A histidine stands beside a tyrosine on one helix of the YdhG-like domain-containing protein from Cohaesibacter, offering a binder a ring that can both pack and hydrogen bond. The site around it takes in neighbouring helices, a loop and the C-terminal tail. Our binder is a nanobody of 113 residues, numbered sequentially along the chain. All structures and binding outcomes here come from computation, and none has been measured.

Target sequence: MTQSLDKMSKDVEAAFAAFPDPARMALLTVRRWIHEIAGARSDVGAIHEEVKWGQPSFATRPKTGCPIRLGMPKDGRSAALYVPCQSKLIAQLREHYDASPPANWQFEGKRAIHFDPTKPLPETELRHAITLGLTYYSAKRD

Starting nanobody: QVQLVESGGGLVQPGRSLRLSCAASGYTFDFILMAWYRQAPGKQRELVASILYDGRANYADSVKGRFTISRDNGKNTVYLQMNSLKPEDTAVYYCNVLLLSYWGQGTQVTVSS

Backbone model:
Amino acid sequence: MTQSLDKMSKDVEAAFAAFPDPARMALLTVRRWIHEIAGARSDVGAIHEEVKWGQPSFATRPKTGCPIRLGMPKDGRSAALYVPCQSKLIAQLREHYDASPPANWQFEGKRAIHFDPTKPLPETELRHAITLGLTYYSAKRD
Amino acid sequence: QVQLVESGGGLVQPGRSLRLSCAASGYTFDFILMAWYRQAPGKQRELVASILYDGRANYADSVKGRFTISRDNGKNTVYLQMNSLKPEDTAVYYCNVLLLSYWGQGTQVTVSS
């Protein structure tokens, strides 16, 4: 089951409204991709949106993936996609991307991918990261 | 469950070509990067080539200009065209998708005069 884009709760709506343009438009685009990918896949649970630490957060119900958060760092210089720092997701992406990084793409530690919202978004690469995130547990071998 | 089946290896003379295939199943591979690795005896496994879902590819320096990775998204299959083979290309070749924990059995490529 895929949530409609028009079913945003008041808290989540306020969190997106607080981002300045062009970051707001870029982050809403990433939100759309999260919902598109989840809705196209039977191995991803329903998206539950909420606000965590002032930022929109996307969890799967049932838990097929790790949580994804969207936001901006305090310095305001980028938009970002955040994942739990305990996950292996950033390390796995670095294995493929560090030698030839995508345009408009900067890793931060084990927790984030940053991009400049004034430039074309790295759509294929962000969809790759979202897909791995939303299937993080459903794809994981035990 | 994810399954990866490599094929197309064999014994060939230097300068010849081989085409490797990897059939992937048990997952929806939209937007997923696919890659070829190789491991020679006594060596660590190394990345050979990778390909994004939109077709953009990246290559190790040692194979650039000789190898071509491609994918057929409709068949969930990734290919490695290996031209101008050299003895140093001798290895077991593995495809990989998603997390590192998904590996096939590999296919042996031996380049010997």
């Amino acid at each position: 089951m895929t949530q409609s884009l028009d079913k945003m709760s008041k808290d989540v709506e306020a969190a997106f409204a607080a981002f300045p343009d062009p970051a707001r438009m870029a982050l809403l685009t990433v939100r759309r991709w999260i919902h598109e990918i989840a809705g196209a896949r039977s191995d991803v649970g329903a998206i539950h949106e909420e606000v965590k630490w002032g930022q929109p957060s996307f969890a799967t119900r049932p838990k097929t993936g790790c949580p994804i958060r969207l936001g901006m760092p305090k310095d305001g210089r980028s938009a970002a996609l955040y994942v739990p720092c305990q996950s292996k997701l950033i390390a796995q992406l670095r294995e493929h991307y560090d030698a030839s990084p995508p345009a408009n793409w900067q890793f931060e530690g084990k927790r984030a991918i940053h991009f400049d919202p004034t430039k074309p978004l790295p759509e294929t690469e962000l969809r790759h990261a979202i897909t791995l995130g939303l299937t993080y547990y459903s794809a994981k071998r035990d | 469950q994810v399954q990866l089946v490599e094929s197309g290896g064999g014994l060939v003379q230097p300068g010849r070509s081989l085409r490797l295939s990897c059939a992937a199943s048990g997952y929806t591979f939209d937007f997923i990067l696919m890659a070829w690795y190789r491991q020679a005896p006594g060596k660590q496994r190394e990345l050979v080539a990778s390909i994004l879902y939109d077709g953009r590819a990246n290559y190790a320096d040692s194979v650039k200009g000789r190898f071509t990775i491609s994918r057929d998204n409709g068949k969930n299959t990734v290919y490695l065209q290996m031209n101008s083979l050299k003895p140093e290309d001798t290895a077991v070749y593995y495809c990989n998708v998603l997390l590192l924990s998904y590996w096939g059995q590999g296919t042996q490529v031996t380049v010997s005069s």

At the start, the nanobody's CDR1 lies against the target's Arg41, His96, His128 and nearby residues. CDR2 meets Tyr97, Thr124 and Glu125, while CDR3 reaches Gln92, Leu132 and Ala139. Each step makes one change to the parent, meaning the best design so far.

## Step 1: T28S

With T28S, in CDR1, computed binding goes up. Both threonine and serine hydrogen bond to the target's Arg41 through the backbone, so removing the methyl group leaves that link intact. Elsewhere, the binder's Asn58 gains a hydrogen bond to the target's Ser100, and its Tyr37 loses one to Glu95. This exchange does not clearly explain the improvement. The Ser28 design becomes the parent.

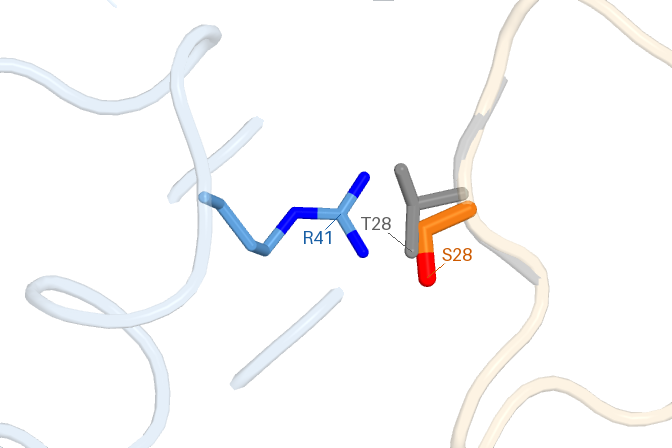
T28S beside the target's Arg41, with the old side chain in gray, the new one in orange and target residues in blue. Throughout, dashed lines are the polar contacts of just the one model drawn; only those that persist from model to model count as bonds in the text.

## Step 2: D54N

The CDR2 change D54N ranks far worse. The parent's Asp54 packs against the target's Thr124 and hydrogen bonds to it, whereas the asparagine variant cannot be placed on the target with confidence. Asparagine is nearly the same size, but it removes the charge and replaces an acceptor oxygen with a donor group. The carboxylate itself therefore seems to matter, and Asp54 stays.

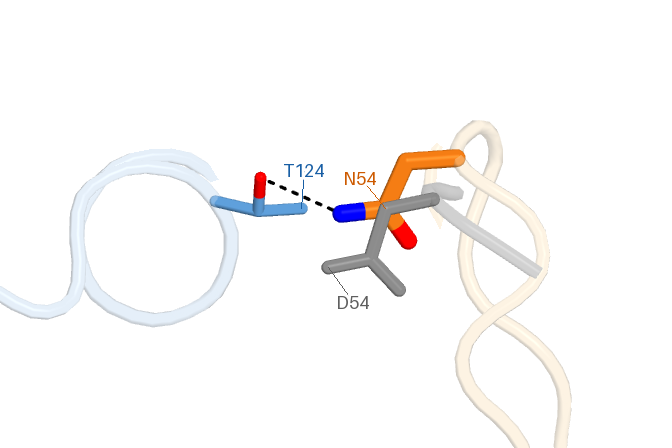
D54N next to the target's Thr124.

## Step 3: R56A

Computed binding drops sharply with R56A, also in CDR2. Arg56 forms a salt bridge with the target's Glu125, and alanine has neither the reach nor the charge to replace it. No reliable complex emerges, which suggests that the ion pair helps anchor the loop. The parent is kept.

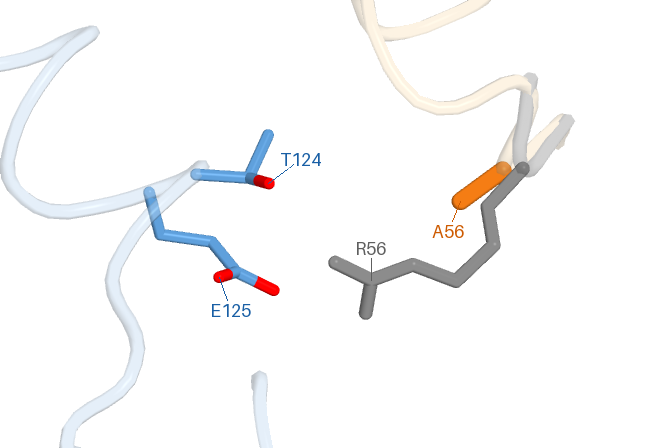
R56A laid onto the parent's pose, near the target's Thr124 and Glu125.

## Step 4: L99F

L99F, in CDR3, raises computed binding. Leucine packs against the target's Gln92 and Leu132, with a backbone hydrogen bond to Arg141. Phenylalanine packs against Gln92 and His96, and its backbone pairs with that of Asp142, the target's last residue.

The neighbours engage the tail too: the binder's Leu100 now rests on Arg141, and Ser101 touches Lys140 and hydrogen bonds to Asp142. In CDR1, Tyr27 gives up its contacts with Thr135 and Ala139. The larger ring plausibly seats CDR3 where it can run along the tail. Phe99 is carried forward.

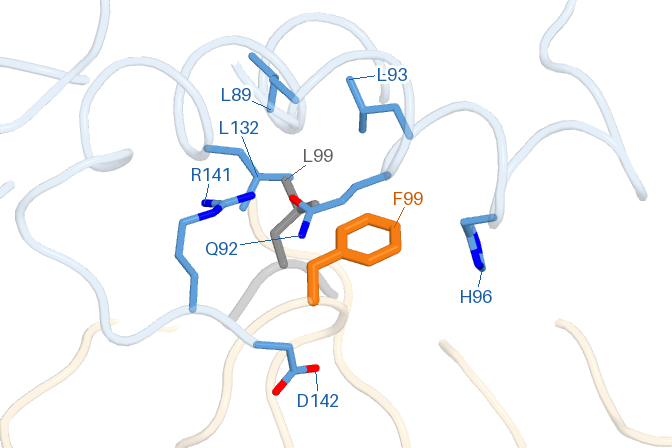
L99F among the target's Gln92, Leu93, His96, Leu132, Arg141 and Asp142.

## Step 5: F99D

F99D ranks far below the new parent. The ring that lies against the target's Gln92 and His96 becomes a short, charged group, and the model finds no convincing arrangement. A carboxylate is costly to take out of water, and it probably makes a poor tenant for a spot that accepts leucine and phenylalanine. Phe99 remains.

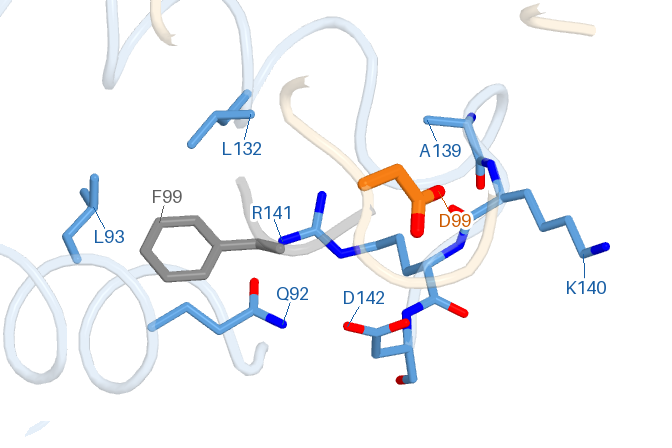
F99D laid onto the parent's pose, with the target's Gln92, Leu93, Leu132 and tail residues Ala139 to Asp142.

## Step 6: D54N

D54N, now made on the Phe99 parent, again sends computed binding steeply down. Aspartate still packs and hydrogen bonds at the target's Thr124, and asparagine again leaves the placement uncertain. The rearranged CDR3 contacts apparently cannot compensate for this loss in CDR2, so the change is dropped.

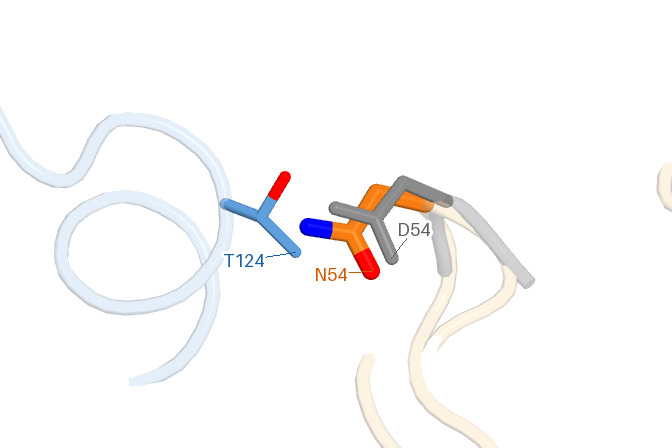
D54N laid onto the parent's pose at the target's Thr124.

## Step 7: Y102Q

Changing CDR3 by Y102Q lowers computed binding. Tyr102 lies on the target's Ala139 and Lys140 and hydrogen bonds to the Lys140 backbone, while glutamine only grazes Arg141 and Asp142. The binder's Phe99 loses its contact with His96 and its backbone bond to Asp142, and Leu100 leaves Arg141. Tyr27 returns to Thr135 and Ala139, but that does not make up the difference. The broad tyrosine ring likely helps hold the tail against CDR3, and it is retained.

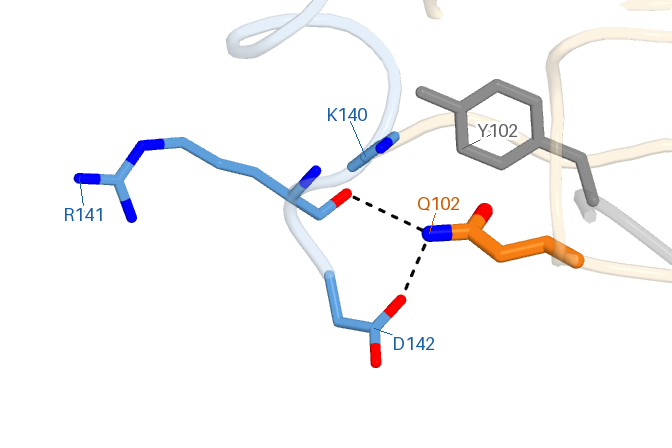
Y102Q near the target's Lys140, Arg141 and Asp142, with the old binder laid onto the new pose.

## Step 8: L98H

L98H, again in CDR3, leaves computed binding about level. Leucine packs against the target's His96, and histidine against Leu132 instead. The binder's Tyr27 gains a hydrogen bond to Thr135, while Ser101 loses its bond to Asp142 and Tyr102 comes off Ala139. These shifts may roughly cancel, so the position seems to have some latitude. With nothing gained, the parent keeps Leu98.

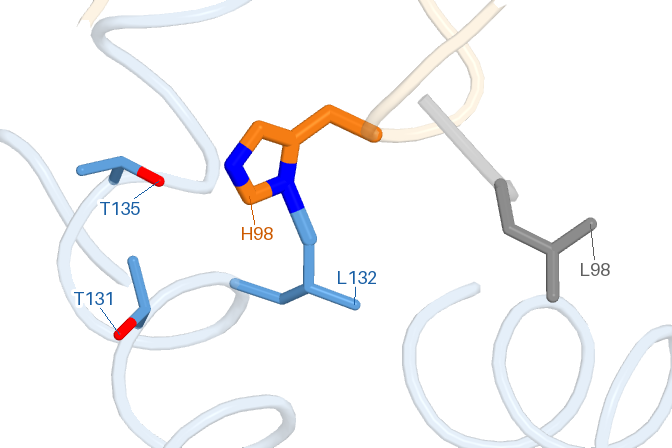
L98H near the target's Thr131, Leu132 and Thr135, with the old binder laid onto the new pose.

## Step 9: F99P

The F99P variant ranks much worse and has no dependable pose. Phe99 contributes both ring packing, on the target's Gln92 and His96, and a backbone hydrogen bond with Asp142. Proline is nonpolar but far shorter, and it restricts the backbone and removes the amide hydrogen. Lost bulk or a distorted loop could each be responsible. The parent stands.

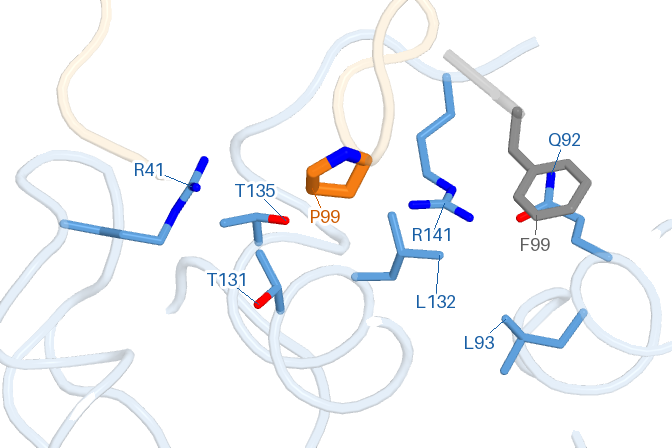
F99P laid onto the parent's pose, with target residues including Gln92, Leu93, Leu132 and Arg141.

## Step 10: L33H

Computed binding falls a long way with L33H in CDR1. Leu33 packs against the target's His96 and His128, but with histidine in its place the prediction settles on no trustworthy complex. A flexible, nonpolar side chain may fit against those rings better than another polar ring with its own need for hydrogen bonds. Leu33 is kept.

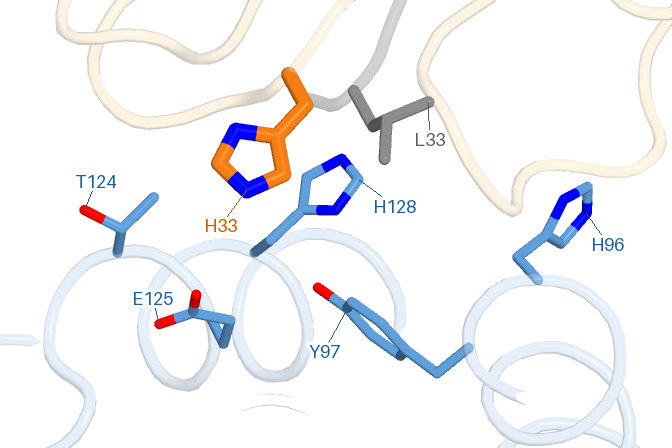
L33H with the target's His96, Tyr97, Thr124, Glu125 and His128.

## Step 11: F99T

F99T also ranks far worse. Threonine is small, polar and branched close to the backbone, so it is unlikely to cover the target's Gln92 and His96 as phenylalanine does, and its complex cannot be modelled reliably. Since it is uncharged and keeps the amide hydrogen, the simplest reading across aspartate, proline and threonine is that position 99 needs hydrophobic bulk. The change is discarded.

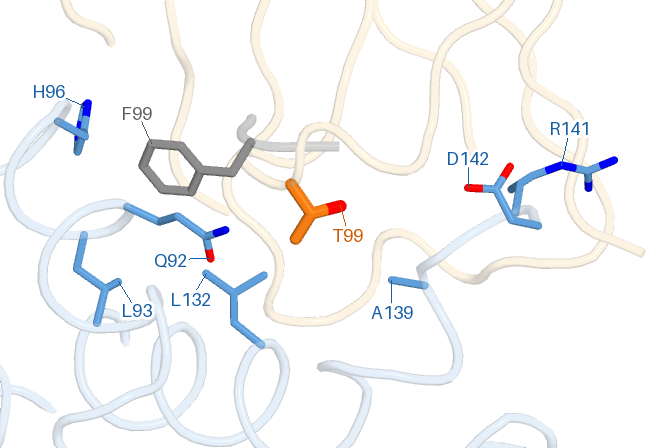
F99T amid target residues including Gln92, Leu93, His96 and Leu132.

## Step 12: I32V

Trimming CDR1 with I32V moves computed binding up. Isoleucine touches the target's His128 and Thr131, whereas valine, one carbon smaller, keeps only Thr131. The binder's Phe99 also loses its contact with His96. A shorter side chain might let the loop settle more comfortably against the helix, but the contacts alone do not explain the gain. Val32 joins the parent.

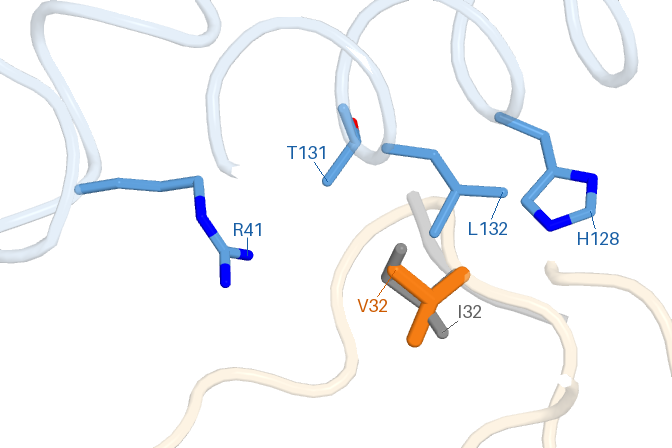
I32V near the target's Arg41, His128, Thr131 and Leu132.

## Step 13: R56V

R56V, in CDR2, brings a large fall in computed binding. The salt bridge from Arg56 to the target's Glu125 cannot form, and the variant's position is left unresolved. Valine offers more surface than alanine yet meets the same fate, pointing to arginine's charge and length as the useful features. Arg56 stays.

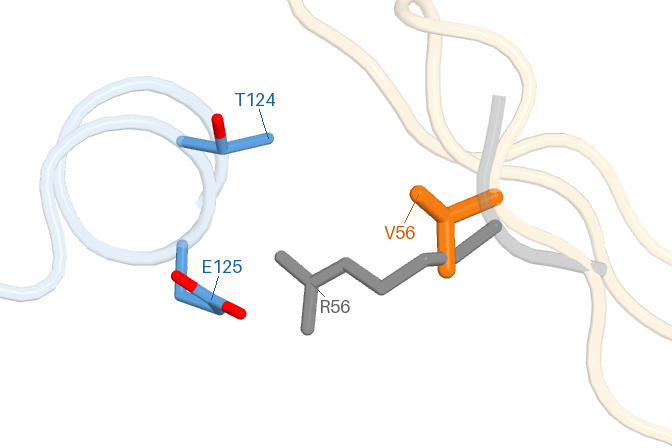
R56V beside the target's Thr124 and Glu125.

## Step 14: S28T

S28T, which restores the original CDR1 residue, ranks worse. Threonine keeps the backbone hydrogen bond to the target's Arg41 and adds packing against it, but the binder's Phe99 loses its backbone bond with Asp142. The extra methyl may nudge the binder at the tail's expense. Serine has now ranked higher in both backgrounds, and it is kept.

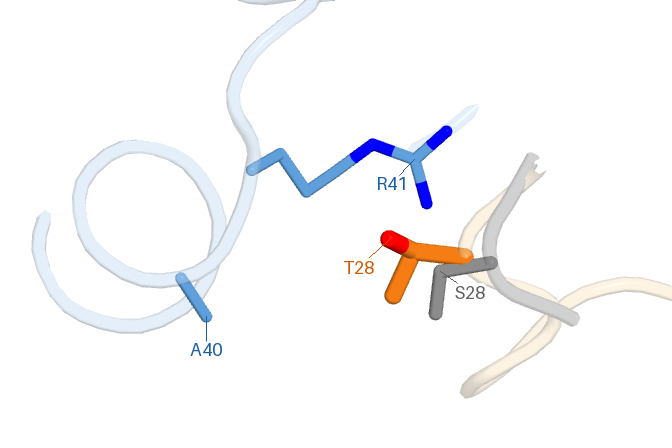
S28T next to the target's Ala40 and Arg41.

## Step 15: S50W

With S50W, in CDR2, computed binding goes far down. Serine scarcely reaches the target's His96, while tryptophan packs against it and hydrogen bonds to it. New backbone hydrogen bonds also join the binder's Asp30 to Arg41, and its Phe31 and Leu33 to His128, although Leu52 loses its packing on Tyr97. The bulky ring may push the binder into a poorer fit, so added contacts need not mean a better interface. Ser50 remains.

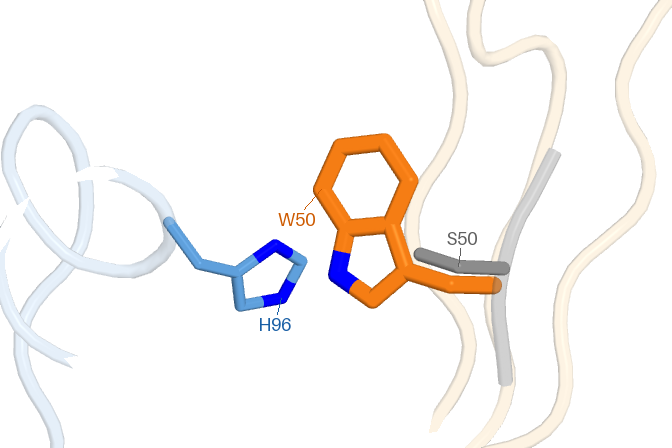
S50W against the target's His96.

The best design overall is the one from step 12, carrying T28S/I32V/L99F. It ranks far better than the start, and its predicted interface is moderately confident.

Final nanobody: QVQLVESGGGLVQPGRSLRLSCAASGYSFDFVLMAWYRQAPGKQRELVASILYDGRANYADSVKGRFTISRDNGKNTVYLQMNSLKPEDTAVYYCNVLFLSYWGQGTQVTVSS

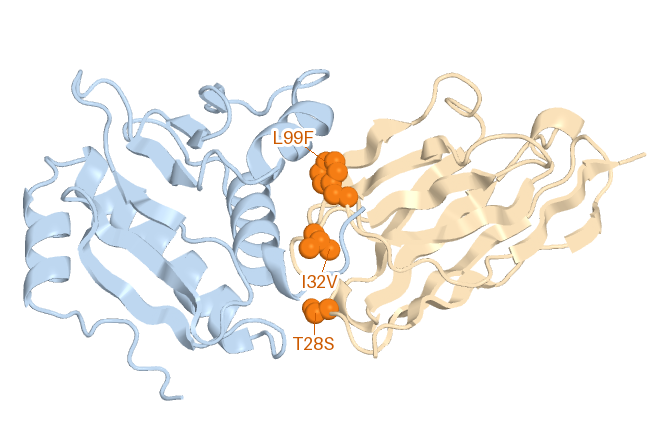
The final complex, with the target in pale blue, the binder in pale orange and the side chains that differ from the start as orange spheres.

What does this target want? In CDR2, the predictions favor Asp54 at the target's Thr124 and Arg56 paired with Glu125. In CDR1, they favor nonpolar Leu33 against His96 and His128, a compact valine at 32 against Thr131, and serine at 28, where the backbone meets Arg41. In CDR3, they favor a large hydrophobic residue at 99, with phenylalanine the best tried, finally resting on Gln92, Leu93 and Leu132. Tyr102 is favored at the target's tail, which the binder's Leu100 and Ser101 also contact, while position 98 accepts leucine or histidine.

The same predictions argue against removing either CDR2 charge, putting a short or polar residue at 99, placing histidine at 33 or glutamine at 102, and crowding the target's His96 with tryptophan at 50.